# Redesigning a minibinder against a Microctonus lipocalin-domain protein

The target was a lipocalin/cytosolic fatty-acid binding domain-containing protein from Microctonus.

Target sequence: MSLKNILTLSILICFNIHYTIRGEIILGAEIPNLDITKILGKWYLVGSTEATSELFCVNIIVQQQSENNFMMAAEVSLMPFLKTKYSLNSSKIISNVQMNATKIDGSSIINVEQYPGNKSVLVISDVNYDFYMVFYSSDTMTHLNDGTHAIIYIFSREKTLSDDVFDKVKNSNFYTQGIDSMNKLLRVKANVC

Starting binder: MSPLEFIAKANLIKLYGEVVQNPDSSEEHRRQAKIEGAEVLGDADYAEEVLKDPDVDVEKAVR

Structure prediction before any mutation:
């Protein structure tokens, strides 16, 4: 084993030891150079393990505030089938939520606060800046790491979720190792919104 | 609870409030919305007060 290979392995082991608390997954190290300027703009929720996700049309608009600080503004409305079922007004936005976000330097860990005392953590685990973005989310990093309160969100630049992206998340270590504590990964039909 | 999870619960309560307050809703749909709202809020009397009030701060009610 060459000195170069020993040093490379030692670096990988140190990263794994520091961040591995859920099998082989290193939360927050998957995209160490996450570029906030490339996640700006509009995203549609197209997949989630959150059980009510099929009921709502959700989009977020990401706006940069400073180098590591940004705003996520969510707009929520009812899926058309609910409007038909309950004879409701079809165009109503039921929620507008602004969330203050701070990226932890050198990682894809994002601290989120909606208002004082309402704090959570997001980890961006995978991104194609022009196509899709995958979040892991919980109220604390401890709960995210142990998976007991974790949720997966899939956002897309378009209102559709490709089978390739869905299968990638469905087969991910985070989902497969957390399957007993998470709800089923759902497709969210943003295209009917 | 993540911010999106909290928002999801608030959105459920907003949906059930729309159903309860809509004069065109069936009696069965209003009853179901009240039952499901009580499950989210943990108290049936409190849920009924929240769901019938068009001016309620739903996010405060959920937390």
């Amino acid at each position: 084993m060459s000195l170069k290979n020993i040093l490379t392995l030692s670096i990988l082991i140190c990263f794994n030891i520091h961040y591995t608390i859920r099998g082989e997954i290193i939360l927050g190290a998957e995209i160490p150079n996450l570029d906030i300027t490339k996640i700006l703009g509009k995203w549609y929720l197209v997949g989630s393990t959150e059980a009510t996700s099929e009921l709502f049309c959700v989009n977020i608009i990401v706006q940069q505030q400073s180098e590591n600080n940004f705003m996520m503004a969510a707009e929520v409305s009812l899926m058309p089938f609910l409007k038909t079922k309950y004879s409701l007004n079809s165009s109503k936005i039921i929620s507008n939520v602004q969330m203050n976000a701070t990226k932890i330097d050198g990682s894809s860990i994002i601290n989120v606060e909606q208002y004082p005392g309402n704090k959570s953590v997001l980890v961006i685990s995978d991104v194609n800046y022009d196509f899709y973005m995958v979040f892991y989310s919980s109220d604390t990093m401890t709960h995210l790491n142990d998976g007991t309160h974790a949720i997966i969100y899939i956002f897309s630049r378009e209102k559709t979720l490709s089978d390739d992206v869905f299968d990638k998340v469905k087969n991910s270590n985070f989902y497969t190792q957390g399957i007993d504590s998470m709800n089923k990964l759902l497709r969210v039909k943003a295209n009917v919104c | 609870m993540s911010p999106l999870e909290f928002i999801a619960k608030a959105n459920l309560i907003k949906l059930y409030g729309e159903v309860v307050q809509n004069p065109d809703s069936s009696e069965e749909h209003r009853r179901q919305a009240k039952i499901e709202g009580a499950e989210v809020l943990g108290d049936a009397d409190y849920a009924e007060e929240v769901l019938k009030d068009p001016d309620v701060d739903v996010e405060k009610a959920v937390r």

All structures and changes in binding described here were computed predictions, not measurements.

## The first helix and the target's strands

Round 1 put F6L+N11H into the binder's first helix, and the variant ranked worse than the start. N11 had rested against target F56, V76 and I94. Histidine instead hydrogen-bonded to S95 and the V76 backbone and reached S77, L78 and I93, while L6 stayed as peripheral as F6 had been. The binder shifted, suggesting that the ring at position 11 found its new partners at the expense of the helix's overall fit.

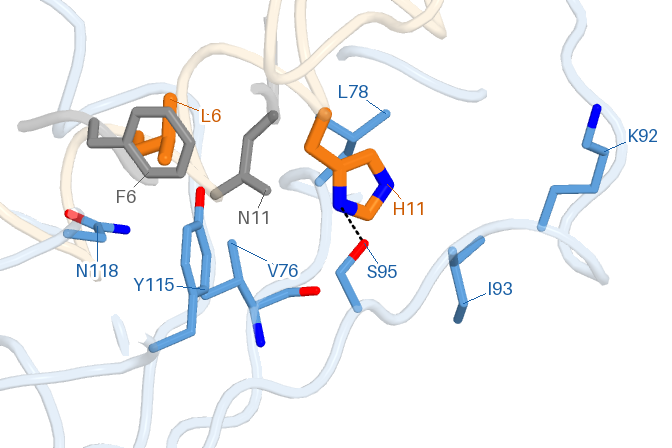
N11H and F6L near target V76, S95 and Y115, with old side chains in gray, new ones in orange and target residues in blue. Here and below, any dashes link polar atoms that lie close in one sampled model; the text counts only contacts that most of the models share.

In round 2, S2T+G17L was predicted to weaken binding. In the binder's N-terminal loop, threonine kept serine's hydrogen bond to target Y153 and added a contact with S138. Position 17, on the first helix, had no steady partner in either form. Nearby, binder K14 lost its packing against target I94 and binder L15 lost target L82, which may have outweighed the gains.

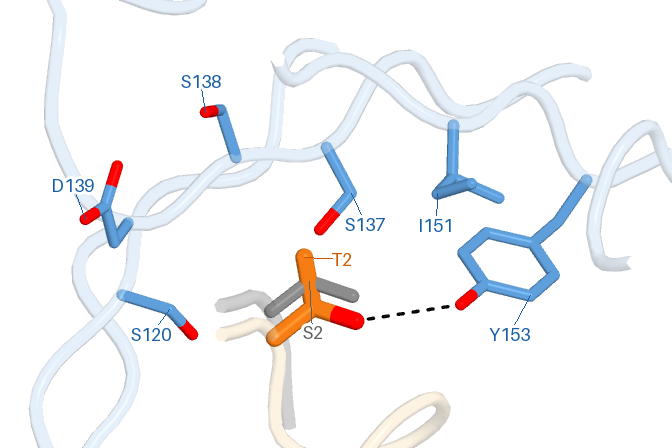
S2T beside target S137, S138 and Y153.

Round 3, F6W+L15K, ranked far worse, and the binder could not be placed reliably. F6 had only grazed the target, but L15 had sat among target L78, L82 and Y86. Burying a charge in such a greasy patch is costly, so the lysine was the likelier cause, although the tryptophan was not tested separately.

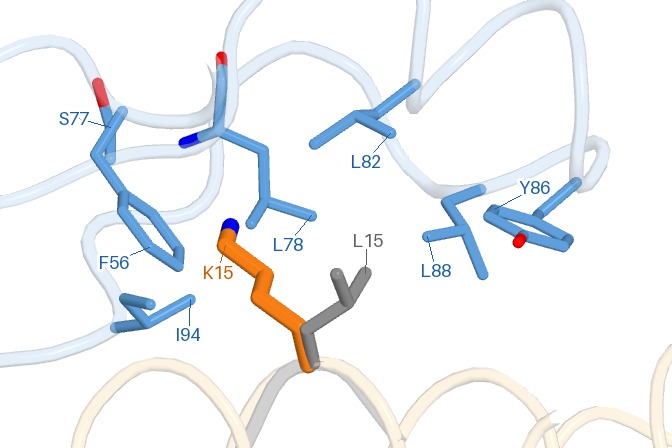
L15K, laid onto the earlier design's pose, with target L78, L82 and Y86.

The single change of round 4, P3K, was computed to be strongly unfavorable. Proline, at the start of the first helix, had nestled against target M99, V112 and S120, whereas lysine left no dependable binding mode. Proline suits the first turn of a helix and offers a compact nonpolar surface, and a flexible, charged chain probably replaced neither property.

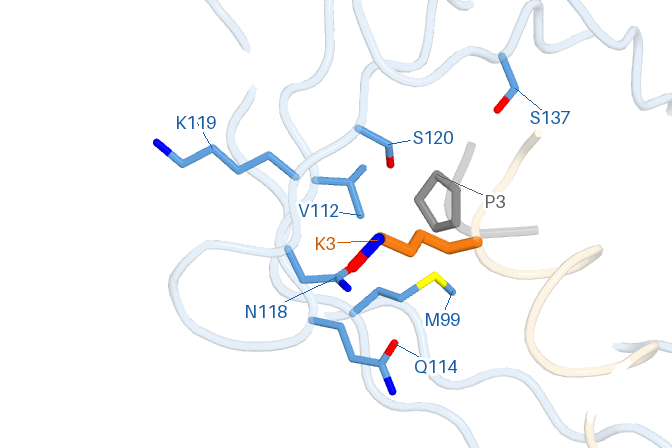
P3K near target M99, V112 and S120.

Round 5 tried P3K+E5D, which ranked worse than the start, though less severely than P3K alone. K3 gave up proline's contacts and merely brushed target D139. Binder E5 had made a backbone hydrogen bond to target Y153, while the shorter D5 only skimmed E50 and I151. The contacts did not clearly explain why aspartate softened the loss.

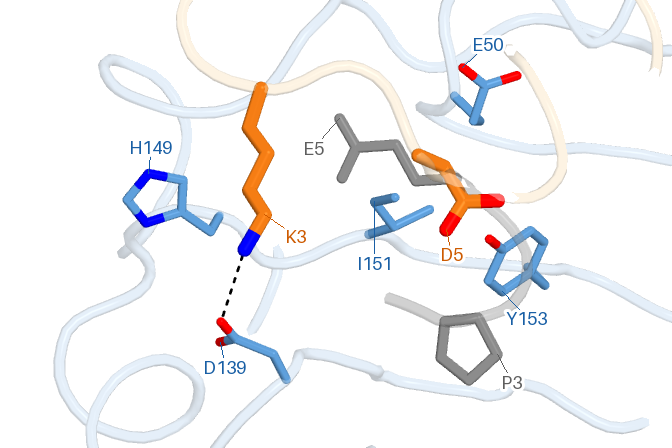
P3K and E5D near target E50, D139 and Y153, with the old binder laid onto the new pose.

## The patch around target Y86 and the binder's N-terminal end

E18A+H29E, in round 6, was predicted to weaken binding. On the first helix, E18 had lain against target L88 and formed a salt bridge with K92; alanine lost the bridge and hardly reached the leucine. On the second helix, H29 had touched target K85 and Y86, and glutamate kept only Y86. Either loss could have loosened this end of the interface.

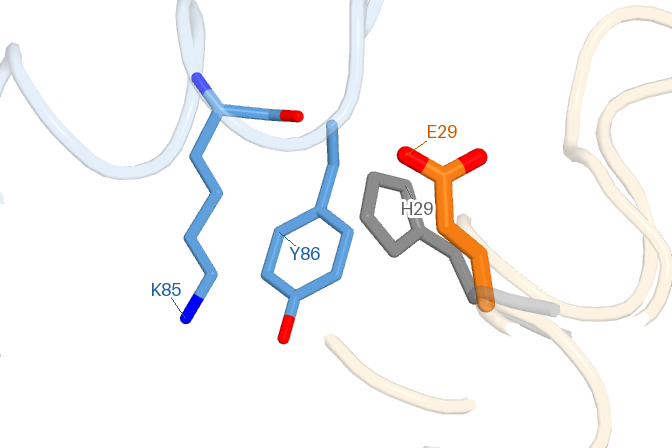
H29E beside target K85 and Y86.

Round 7 combined L4V+E5Y+L12Y+L15M and ranked far worse. All of these first-helix residues had engaged the target: L4 and E5 at Y153, L12 at T52 and F56, and L15 in the patch around L82. No trustworthy complex emerged. A bulky tyrosine at 12 might have crowded the interface, but the damage could not be assigned to one change.

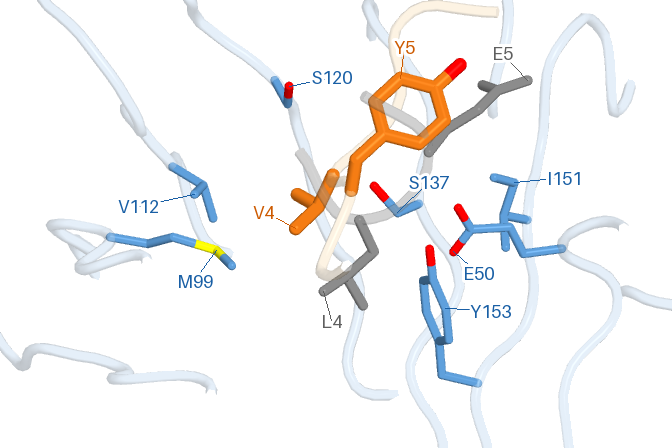
L4V and E5Y near target E50, M99 and Y153.

For round 8, M1L+E5A+F6L+V19L was computed to be very unfavorable. Binder positions 1 and 6 remained marginal, and L19 met target Y86 as valine had. A5 touched target E50 but lacked the old backbone hydrogen bond to Y153. The binder moved and its K14 let go of target I94, so the cost seemed to extend well beyond the changed side chains.

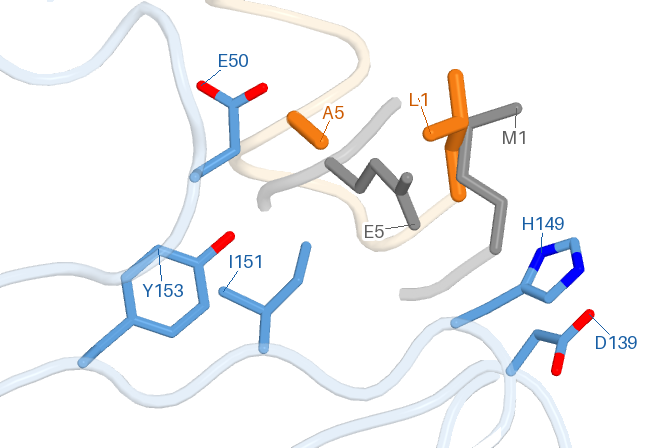
E5A and M1L near target E50, D139 and Y153.

Round 9 made the lone change L4M, which ranked better and replaced the start as the current lead. Methionine lay against target Y153 just as leucine had, while binder S2 gained target D139 and binder P3 gained target K119. An unbranched, flexible hydrophobic chain may have let the beginning of the helix settle more comfortably against the strands.

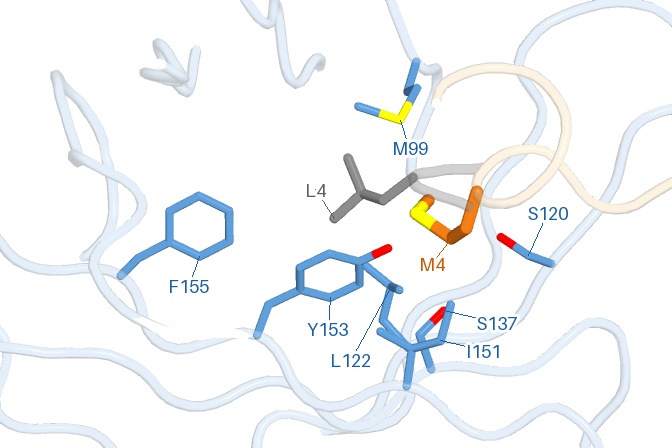
L4M among target M99, L122 and Y153.

## The helix's midpoint at target F56 and its first turn

In round 10, F6L+N11D+D24F+R63K ranked far below the current lead. In that lead, F6 had contacted target Q114 and Y115, and N11 target F56. In the binder's loops, R63 had leaned on target Y115 and D24 had grazed target S87. The variant's placement was too uncertain to read. A carboxylate beside the aromatic F56 was one plausible liability, and thinner packing around Y115 another.

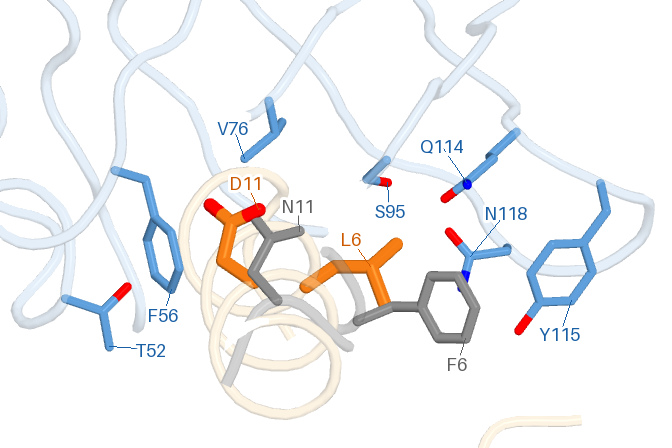
N11D and F6L, laid onto the earlier design's pose, with target F56, Q114 and Y115.

P3E, in round 11, was predicted to weaken binding greatly. The current lead's proline had fitted against target N118, K119 and S120, and glutamate made only glancing contact with them, forming no salt bridge with the lysine. Binder S2 also lost target D139. With both charges faring badly at position 3, proline's shape and rigidity looked more important than electrostatics.

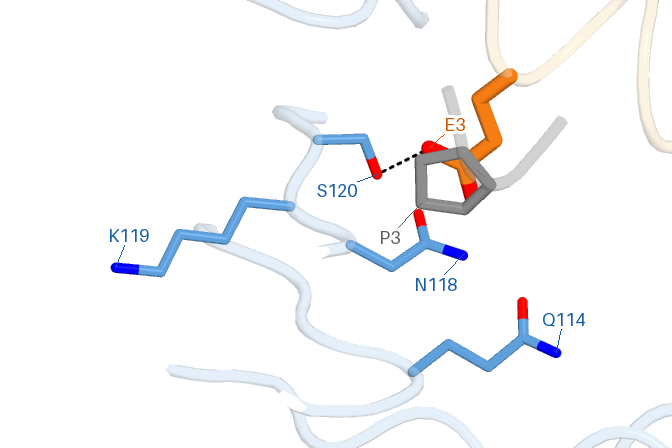
P3E beside target N118, K119 and S120.

Round 12 brought S2G+N11F+L15M+H29P and ranked far worse. Where N11 had touched target F56, phenylalanine also spread over V76 to L78 and I93 to S95, and the binder shifted. G2 exchanged target D139 for a backbone hydrogen bond to Q114, and M15 kept leucine's partners and added L88. P29 nearly lost target Y86 and may have distorted the second helix. Extra hydrophobic contact was evidently not enough.

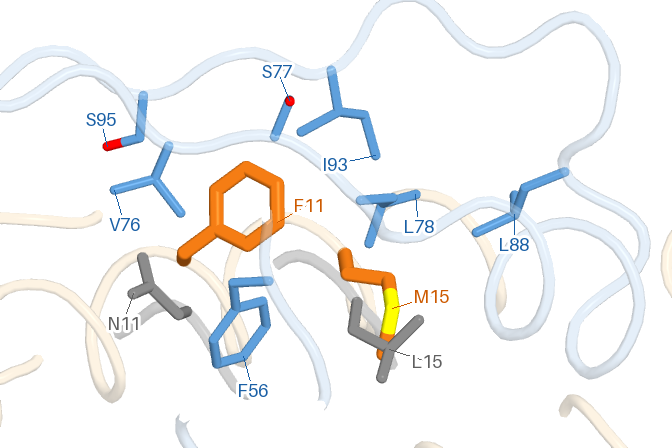
N11F and L15M among target F56, V76, L78 and L88.

The pair in round 13, S2Q+N11Y, was computed to be highly unfavorable. Q2 reached beyond serine's contact with target D139 to hydrogen-bond with S137 and the H149 backbone, and Y11 added target L78 and I94 to F56. Yet the binder moved, and its K14 lost hold of target I94. Every ring tried at position 11 had come with a shift, which suggested too little room there.

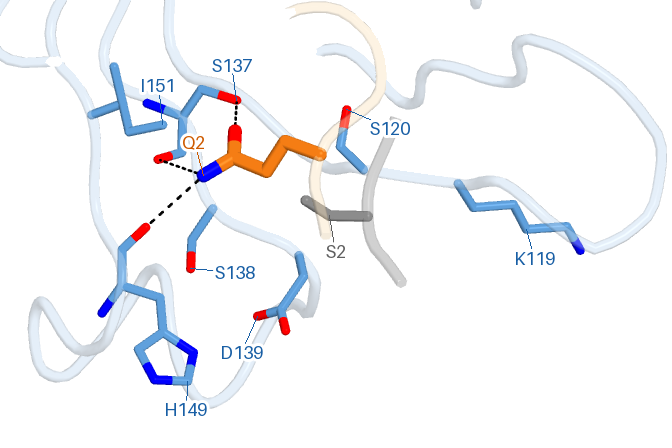
S2Q near target S137, D139 and H149.

Round 14 introduced F6H+A10E+N11S+K14Q along the first helix and was predicted to strengthen binding, so the whole set joined L4M in the current lead. H6 gave up phenylalanine's contact with target Y115 but hydrogen-bonded to Q114. E10 hydrogen-bonded to target S95, where alanine had had no steady partner. The small S11 retained target F56, and Q14 held target I94 and its backbone while dropping lysine's bond to S95. Binder P3 also gained target M99, V112 and Q114. Polar groups seemed well matched to these strands, though no single change could be credited.

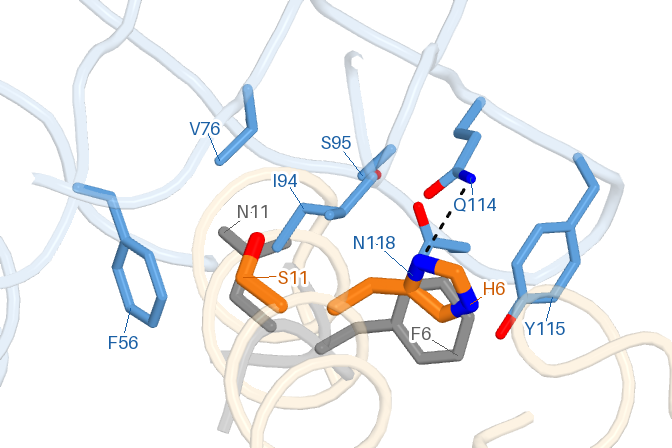
N11S and F6H near target F56, S95 and Q114.

## The hydrophobic face and its polar rim

With L15K+V19I, round 15 ranked far worse than the current lead. L15 had occupied the patch formed by target L78, L82 and Y86, with binder V19 a turn away against Y86, and the variant found no convincing docked position. Valine to isoleucine is a mild change, so, as in round 3, suspicion fell on the charge at 15.

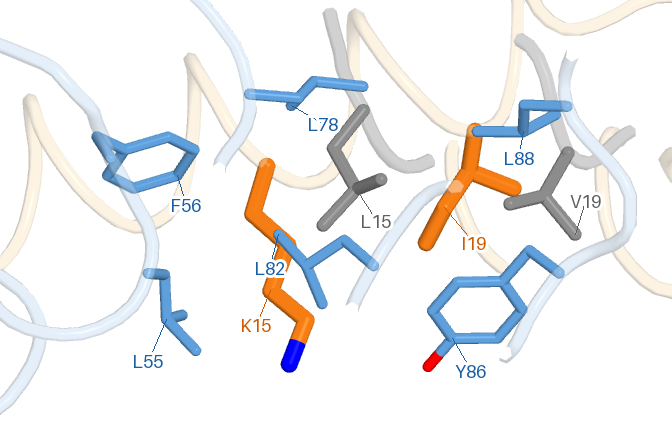
L15K and V19I, laid onto the earlier design's pose, with target L78, L82 and Y86.

In round 16, S2T+I7L was computed to be favorable, and both changes were carried into the current lead. T2 traded serine's backbone hydrogen bond to target N118 for contacts with S120, S138 and D139. I7 had touched target V97 and M99, whereas leucine lay across V76, S95, N96 and V97, perhaps because it branches farther from the backbone. Binder S11 also gained a hydrogen bond to target S95. Since S2T had been part of a losing pair in round 2, any benefit from it may have depended on its neighbors.

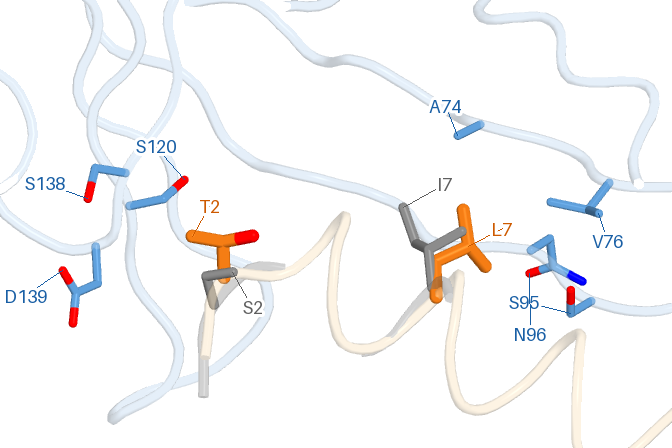
I7L and S2T near target V76, N96, S138 and D139.

Round 17, P3L+S11A+E18L+V19A, was predicted to weaken binding sharply. Each new side chain kept some of the old packing, but L3 lost target N118, and A11 and L18 could not make the hydrogen bonds to target S95 and S90. Binder T2 and M4 also shed contacts, as might happen if removing proline unsettled the first turn. Nonpolar contact alone appeared a poor substitute.

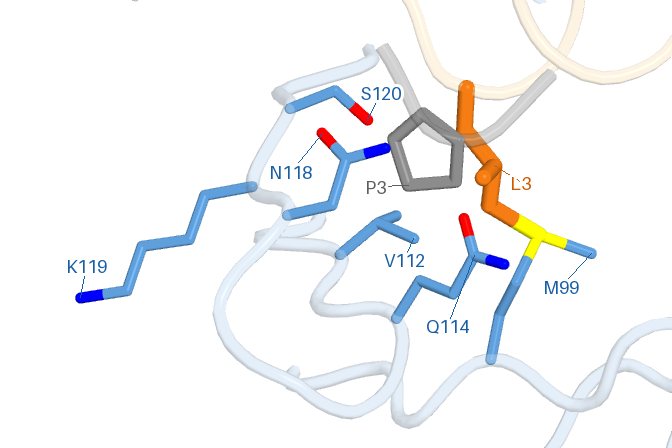
P3L beside target M99, Q114 and N118.

Q14M+E18D, in round 18, left the ranking essentially unchanged and was not kept. M14 still lay against target I94 and D18 against target L88, although the hydrogen bonds to the I94 backbone and to S90 were gone. At these first-helix positions, packing may have mattered more than those particular bonds.

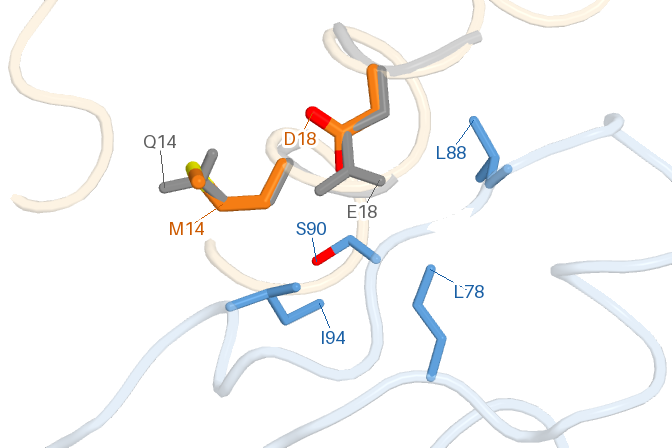
E18D and Q14M near target L88, S90 and I94.

## The whole interface

The best design was that of round 16, carrying S2T+L4M+F6H+I7L+A10E+N11S+K14Q. It ranked far better than the start, and its interface was predicted with confidence.

Final binder: MTPMEHLAKESLIQLYGEVVQNPDSSEEHRRQAKIEGAEVLGDADYAEEVLKDPDVDVEKAVR

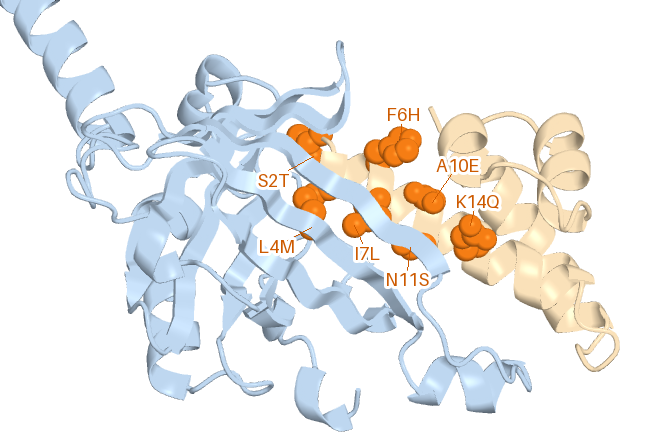
The final complex, with the target in pale blue, the binder in pale orange and side chains that differ from the start as orange spheres.

The predictions favored a binder whose first helix was anchored at both ends. At the N-terminal end they wanted proline at 3, near target M99, Q114 and N118, and preferred methionine to leucine at 4, against target M99 and Y153. Those preferences rested on single changes, while the others were inferred from combinations. Farther along, they favored aliphatic side chains: L7 across target V76 and V97, L12 against target T52 and F56, and L15 among target L78, L82 and Y86, with binder V19 and H29 also covering that tyrosine.

Around these anchors, the favored design was polar, with threonine at 2, histidine at 6, and glutamate at 10 and a small serine at 11 both facing target S95. Positions 14 and 18 allowed some latitude when they still reached target I94 and L88. The predictions argued against replacing P3, placing lysine at 15 or putting a ring at 11, and against added contacts that came with a displaced helix.